A minibinder against a bacterial histidine phosphatase family protein

The target is a bacterial protein of the histidine phosphatase family, possibly a single domain of it. Its binding site consists of an exposed strand, a neighboring helix and several loops.

Target sequence: MITDIYLVRHGQPQQNSSISYNTPPGPDLSEHGRNEARQAAAFLADKGIEHLFVSPFARTTQTAEVILETLDLPVTFTNLIQEHGPGESFERVRERVRELIGGAEDSPLTRIALVTHGSPIRATLMELSKDKIDLSKHVYSGGNPAPTCGVWHIQHLDDHTRRFELVFKPV

The starting binder, 78 residues long: MIRVEFGDHDIEVDRRKGNLAVELDRDGDELTLRFYLDGREVASISVDAADDPDQAAQLASIARGVRRQAARARRRRR

All structures and binding outcomes described here come from computation, and none has been measured.

In the starting model, the binder's first strand pairs with the target's V75 to N79 through backbone hydrogen bonds. The binder's helix runs from the target's P24 and P56, past F77, toward the acidic E65, E69 and D72. Edits always refer to the binder. Each mutant is made from, and compared with, the best design so far, called the working design.

The first mutant combines S61G and R64K, and predicted affinity falls sharply. Before the edits, the binder's S61 grazes the target's P25, P56, F57, A58 and T61, while its R64 rests on Q62 and forms a salt bridge with E65. Afterward, no reliable binding arrangement emerges. Glycine removes a side chain and tends to loosen helices, which may be the cause, but the two effects cannot be separated here. Both edits are dropped.

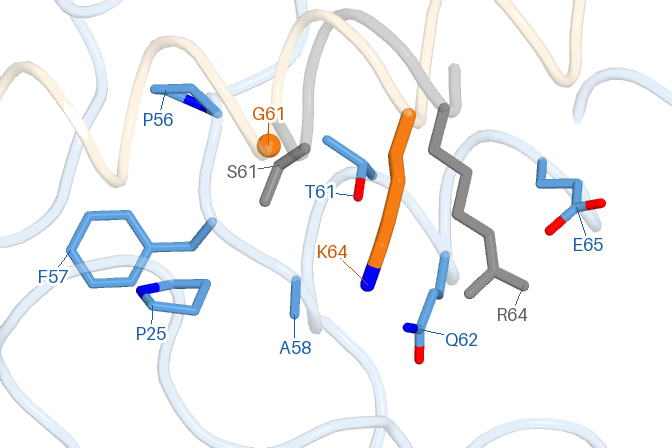
S61G and R64K near the target's P56, F57, Q62 and E65, with old side chains gray, new ones orange and target residues blue. Throughout, dashed lines are the polar contacts of just the one model drawn; the description keeps to bonds found in a majority of the models.

With S61T, predicted affinity rises. Where serine only brushed the surface, threonine packs against the target's P56, F57 and T61. Its extra methyl group probably fills space there, outweighing contacts lost elsewhere with the target's P25 and Q62. S61T enters the working design.

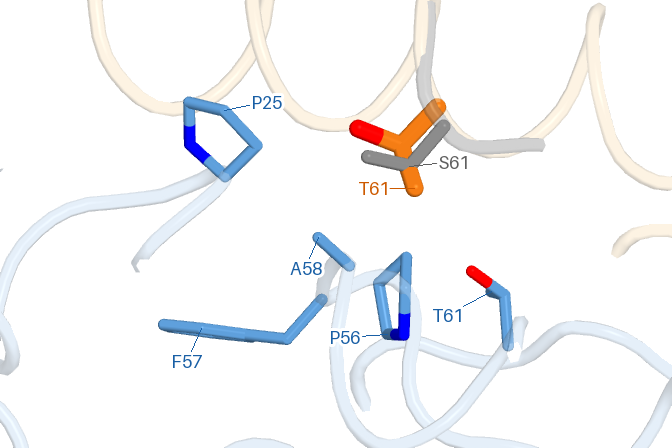
S61T beside the target's P56, F57 and T61.

D54E is disfavored by the calculation. At this early helix position, aspartate lies against the target's P24, and the longer glutamate reaches T23 as well. The contacts do not explain the decline, but they show that touching more of the target need not help. Aspartate stays.

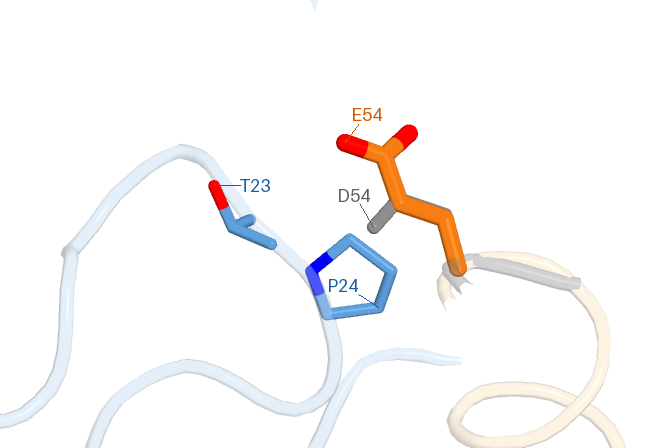
D54E next to the target's T23 and P24.

The calculation favors G65A. Glycine, in the middle of the binder's helix, hardly reaches the target's F77, whereas alanine packs on both F77 and the target's T61. The methyl group plausibly fills a gap while also steadying the helix. This edit is kept.

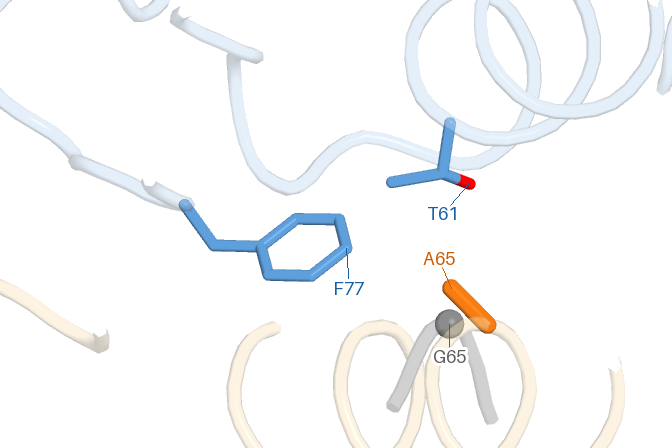
G65A with the target's T61 and F77.

R64N leaves predicted affinity essentially unchanged. In the working design, this helix arginine now only skims the target's D28, A58 and Q62, and asparagine makes no lasting contact. The position seems dispensable here, which casts more suspicion on glycine in the first mutant. Arginine is retained.

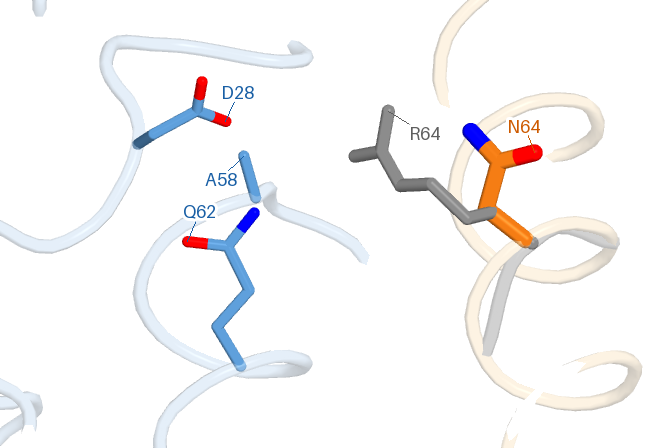
R64N near the target's D28, A58 and Q62.

Q69L and R72Q come together, and predicted affinity goes up. Farther along the binder's helix, leucine 69 keeps glutamine's contact with the target's L68 and adds F77, a natural partner for a nonpolar side chain. At position 72, glutamine still lies on the target's E69, but hydrogen-bonds to the backbone of E65 in place of L68. The binder's R15 and R76 gain hydrogen bonds to the target backbone, while its V66 eases off F77. Credit belongs to the pair, and both are carried forward.

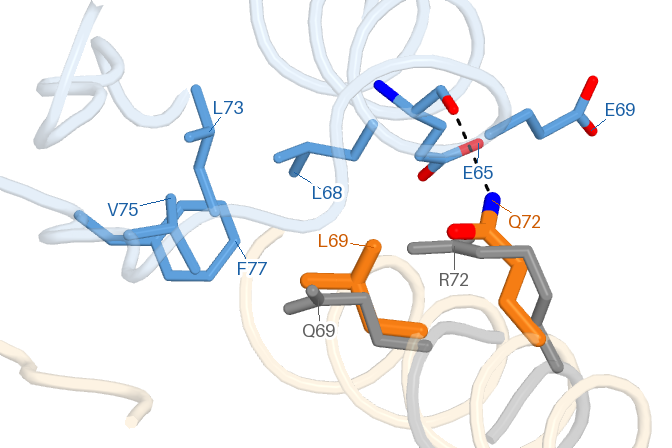
Q69L and R72Q with the target's E65, L68, E69 and F77.

Combining F6H with Q72N makes little difference to the prediction. On the binder's strand, histidine packs on the target's N79 as phenylalanine did and adds a hydrogen bond. The shorter asparagine at 72 loses the bond to the target's E65 backbone and scarcely reaches E69. A gain and a loss may cancel, or neither may matter much. Neither edit is adopted.

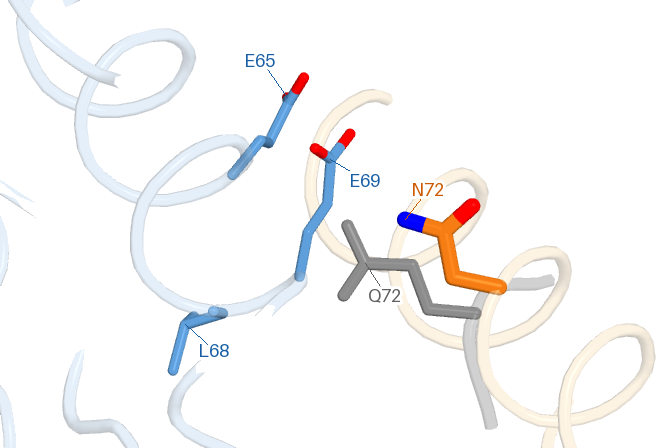
Q72N near the target's E65, L68 and E69.

For A57I, predicted affinity holds steady. Alanine, early in the binder's helix, touches the target's P24, and isoleucine extends to P25. These loop prolines apparently accept more bulk without rewarding it, so alanine remains.

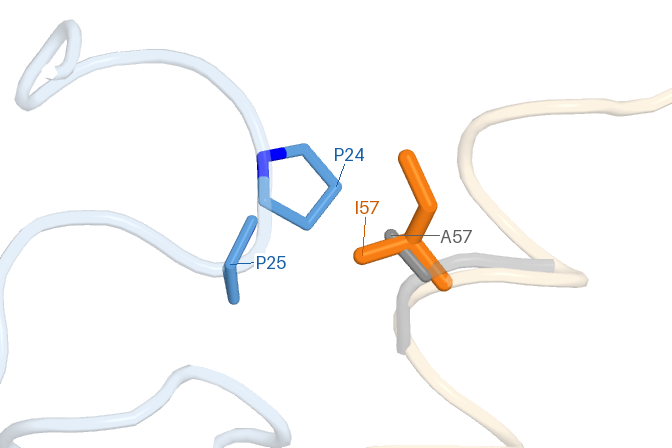
A57I beside the target's P24 and P25.

V66L is neither favored nor disfavored. Leucine reaches from the helix to pack on the target's F77, which valine only grazes, but the binder's I2 loses its hold on that ring and R15 loses a hydrogen bond. Contact seems to be redistributed with no net benefit, and valine stays.

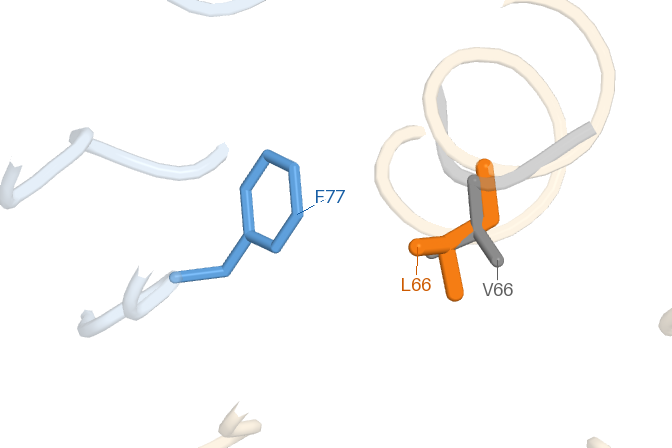
V66L next to the target's F77.

Q72R restores the original arginine, and predicted affinity barely moves. Arginine trades glutamine's bond to the target's E65 backbone for a salt bridge with E69. The binder's R15 and R76 lose their bonds to the target backbone, and its L69 slips off F77. Since undoing R72Q costs so little, Q69L probably supplied most of the earlier gain. The working design keeps glutamine.

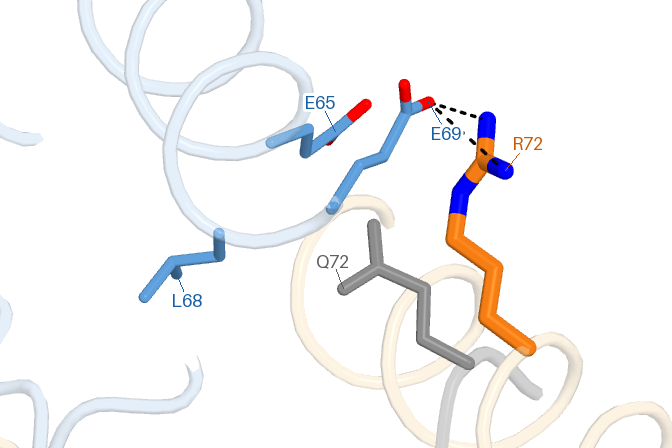
Q72R with the target's E65, L68 and E69.

F6L raises predicted affinity. Both side chains pack from the binder's strand onto the target's N79, and the only addition is contact between the binder's E5 and the target's T76. The smaller, more flexible leucine may let the paired strands settle better, though the contacts offer thin evidence. F6L joins the working design.

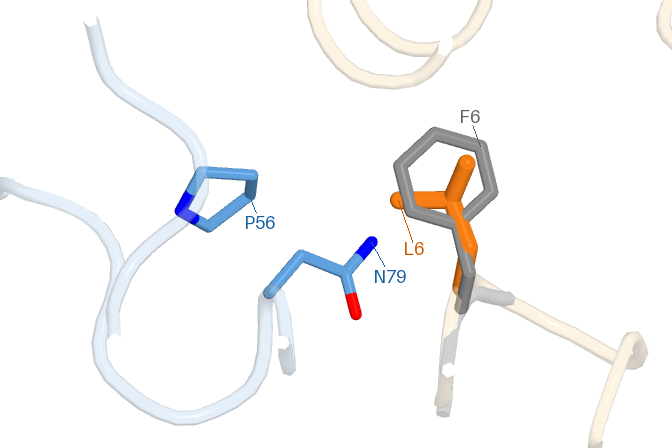
F6L near the target's P56 and N79.

A71E has no appreciable effect on the prediction. Neither alanine nor glutamate at this helix position makes steady contact with the target, so the new charge presumably meets only solvent. The edit is set aside.

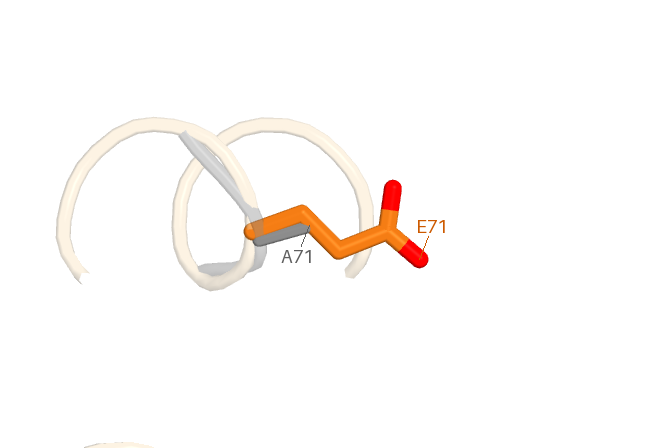
A71E, with no target residue close enough to be drawn.

With I62V, predicted affinity stays about level. Valine is a carbon smaller than isoleucine, yet still packs from the helix onto the target's P56 and F77. The binder's L6 now touches P56, and its G7 backbone bonds to N79, without a net gain. Either branched nonpolar residue appears to suit this spot, and isoleucine is kept.

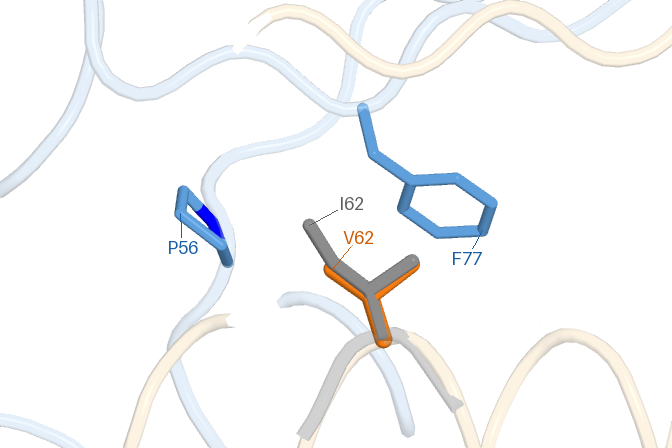
I62V with the target's P56 and F77.

The strand edits R3F and L6N lower predicted affinity. Phenylalanine preserves arginine's backbone pairing and contact with the target's T76, and adds H51. Asparagine still packs on the target's N79 and now bonds to its backbone. Between them, however, the binder's E5 loses its backbone pairing with N79 and its packing on T78, and its hydrogen bond to T78 shifts to one involving backbone. Disturbed strand pairing is a plausible cause, though neither edit can be singled out. Both are discarded.

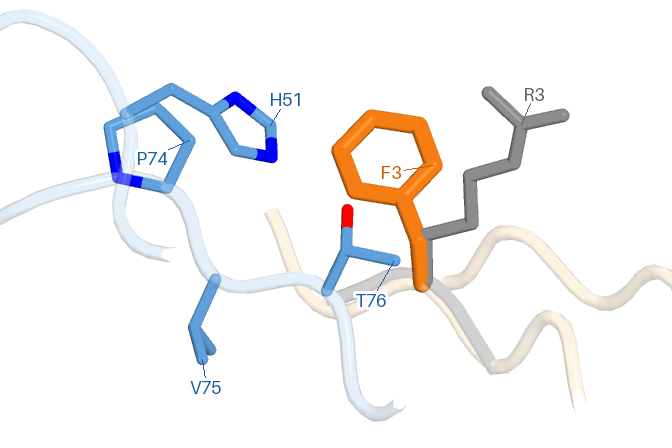
R3F near the target's H51, V75 and T76.

R68N yields about the same predicted affinity. The helix arginine's salt bridge with the target's E65 becomes a hydrogen bond, and the binder's L69 gains contact with that glutamate. A neutral polar partner seems sufficient, but arginine remains in place.

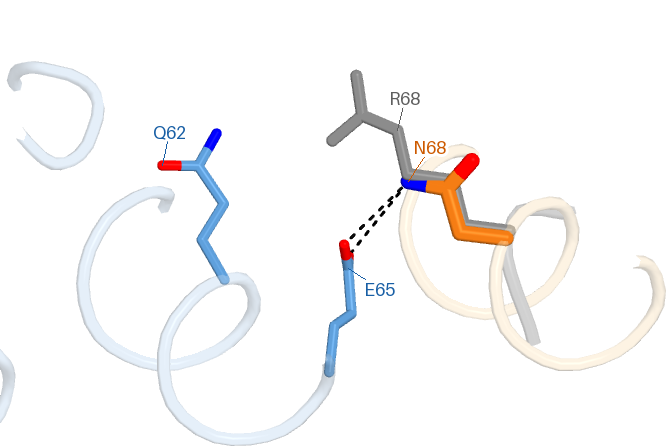
R68N beside the target's Q62 and E65.

The calculation disfavors R3Y together with E5D. On the binder's strand, tyrosine keeps arginine's contacts and adds the target's H51. Aspartate retains the backbone pairing and the hydrogen bond to the target's T78, but no longer packs on T76. The shorter side chain could be responsible, as could the ring, since both mutants with an aromatic residue at position 3 fare worse. Neither edit is kept.

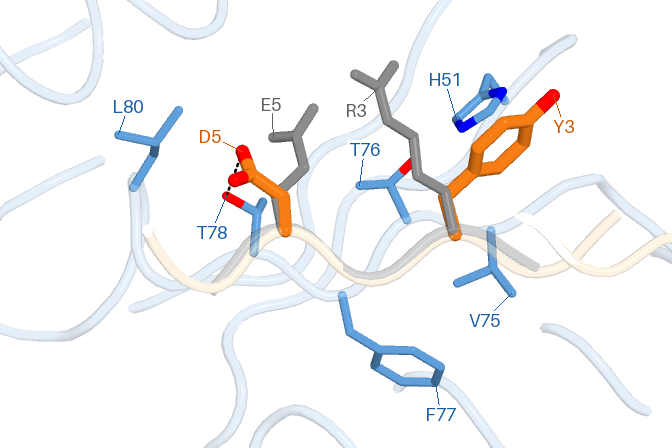
R3Y and E5D with the target's H51, T76, F77 and T78.

Q58M leaves the prediction much as it was. Like glutamine, methionine packs from the helix onto the target's P24 and P56. It gives up the hydrogen bond to Q82 and instead packs on Q82 and N79, while the binder's G7 backbone gains a bond to N79. The exchange looks roughly even, and glutamine stays.

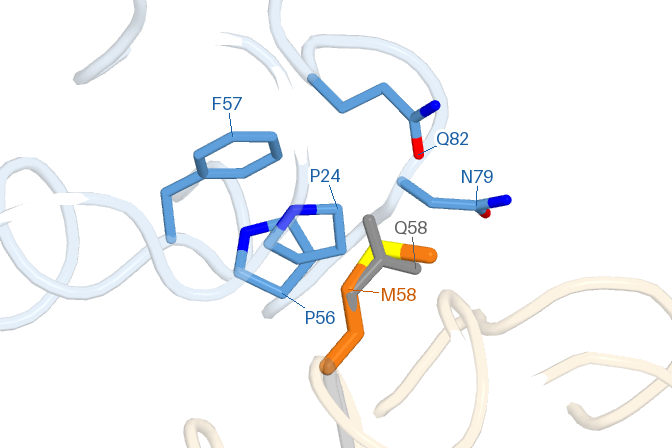
Q58M among the target's P24, P56, N79 and Q82.

The best design overall carries F6L, S61T, G65A, Q69L and R72Q. Its predicted affinity is far higher than the starting binder's, and its interface is modelled with confidence.

Final sequence: MIRVELGDHDIEVDRRKGNLAVELDRDGDELTLRFYLDGREVASISVDAADDPDQAAQLATIARAVRRLAAQARRRRR

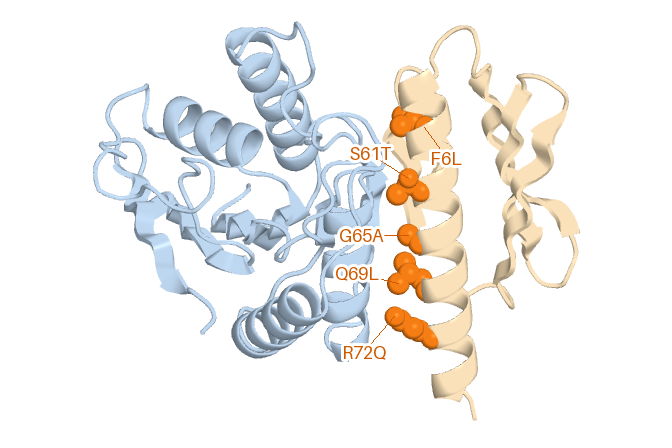
The whole final complex, with the target pale blue, the binder pale orange and side chains that differ from the start as orange spheres.

Against this target, the predictions favor a paired strand beside a closely packed helix. Binder positions 1, 3 and 5 supply backbone hydrogen bonds along the target's V75 to N79, with glutamate at 5 lying on T76 and T78, and leucine preferred to phenylalanine at 6. The helix does best with threonine at 61, isoleucine or valine at 62, alanine at 65 and leucine at 69, which together cover the target's P56, F57, T61, L68 and F77.

Around this core, the binder's R15 and R76 pair with the target's D72, though neither was varied. Positions 64, 68 and 72 tolerate neutral polar residues as well as arginine, and extra bulk at 57 or 66 brings no predicted gain. The calculations argue against glycine at 65 and glutamate at 54. They also counsel caution with glycine at 61, aromatic rings at 3, aspartate at 5 and asparagine at 6, although each of these was tried only alongside another edit.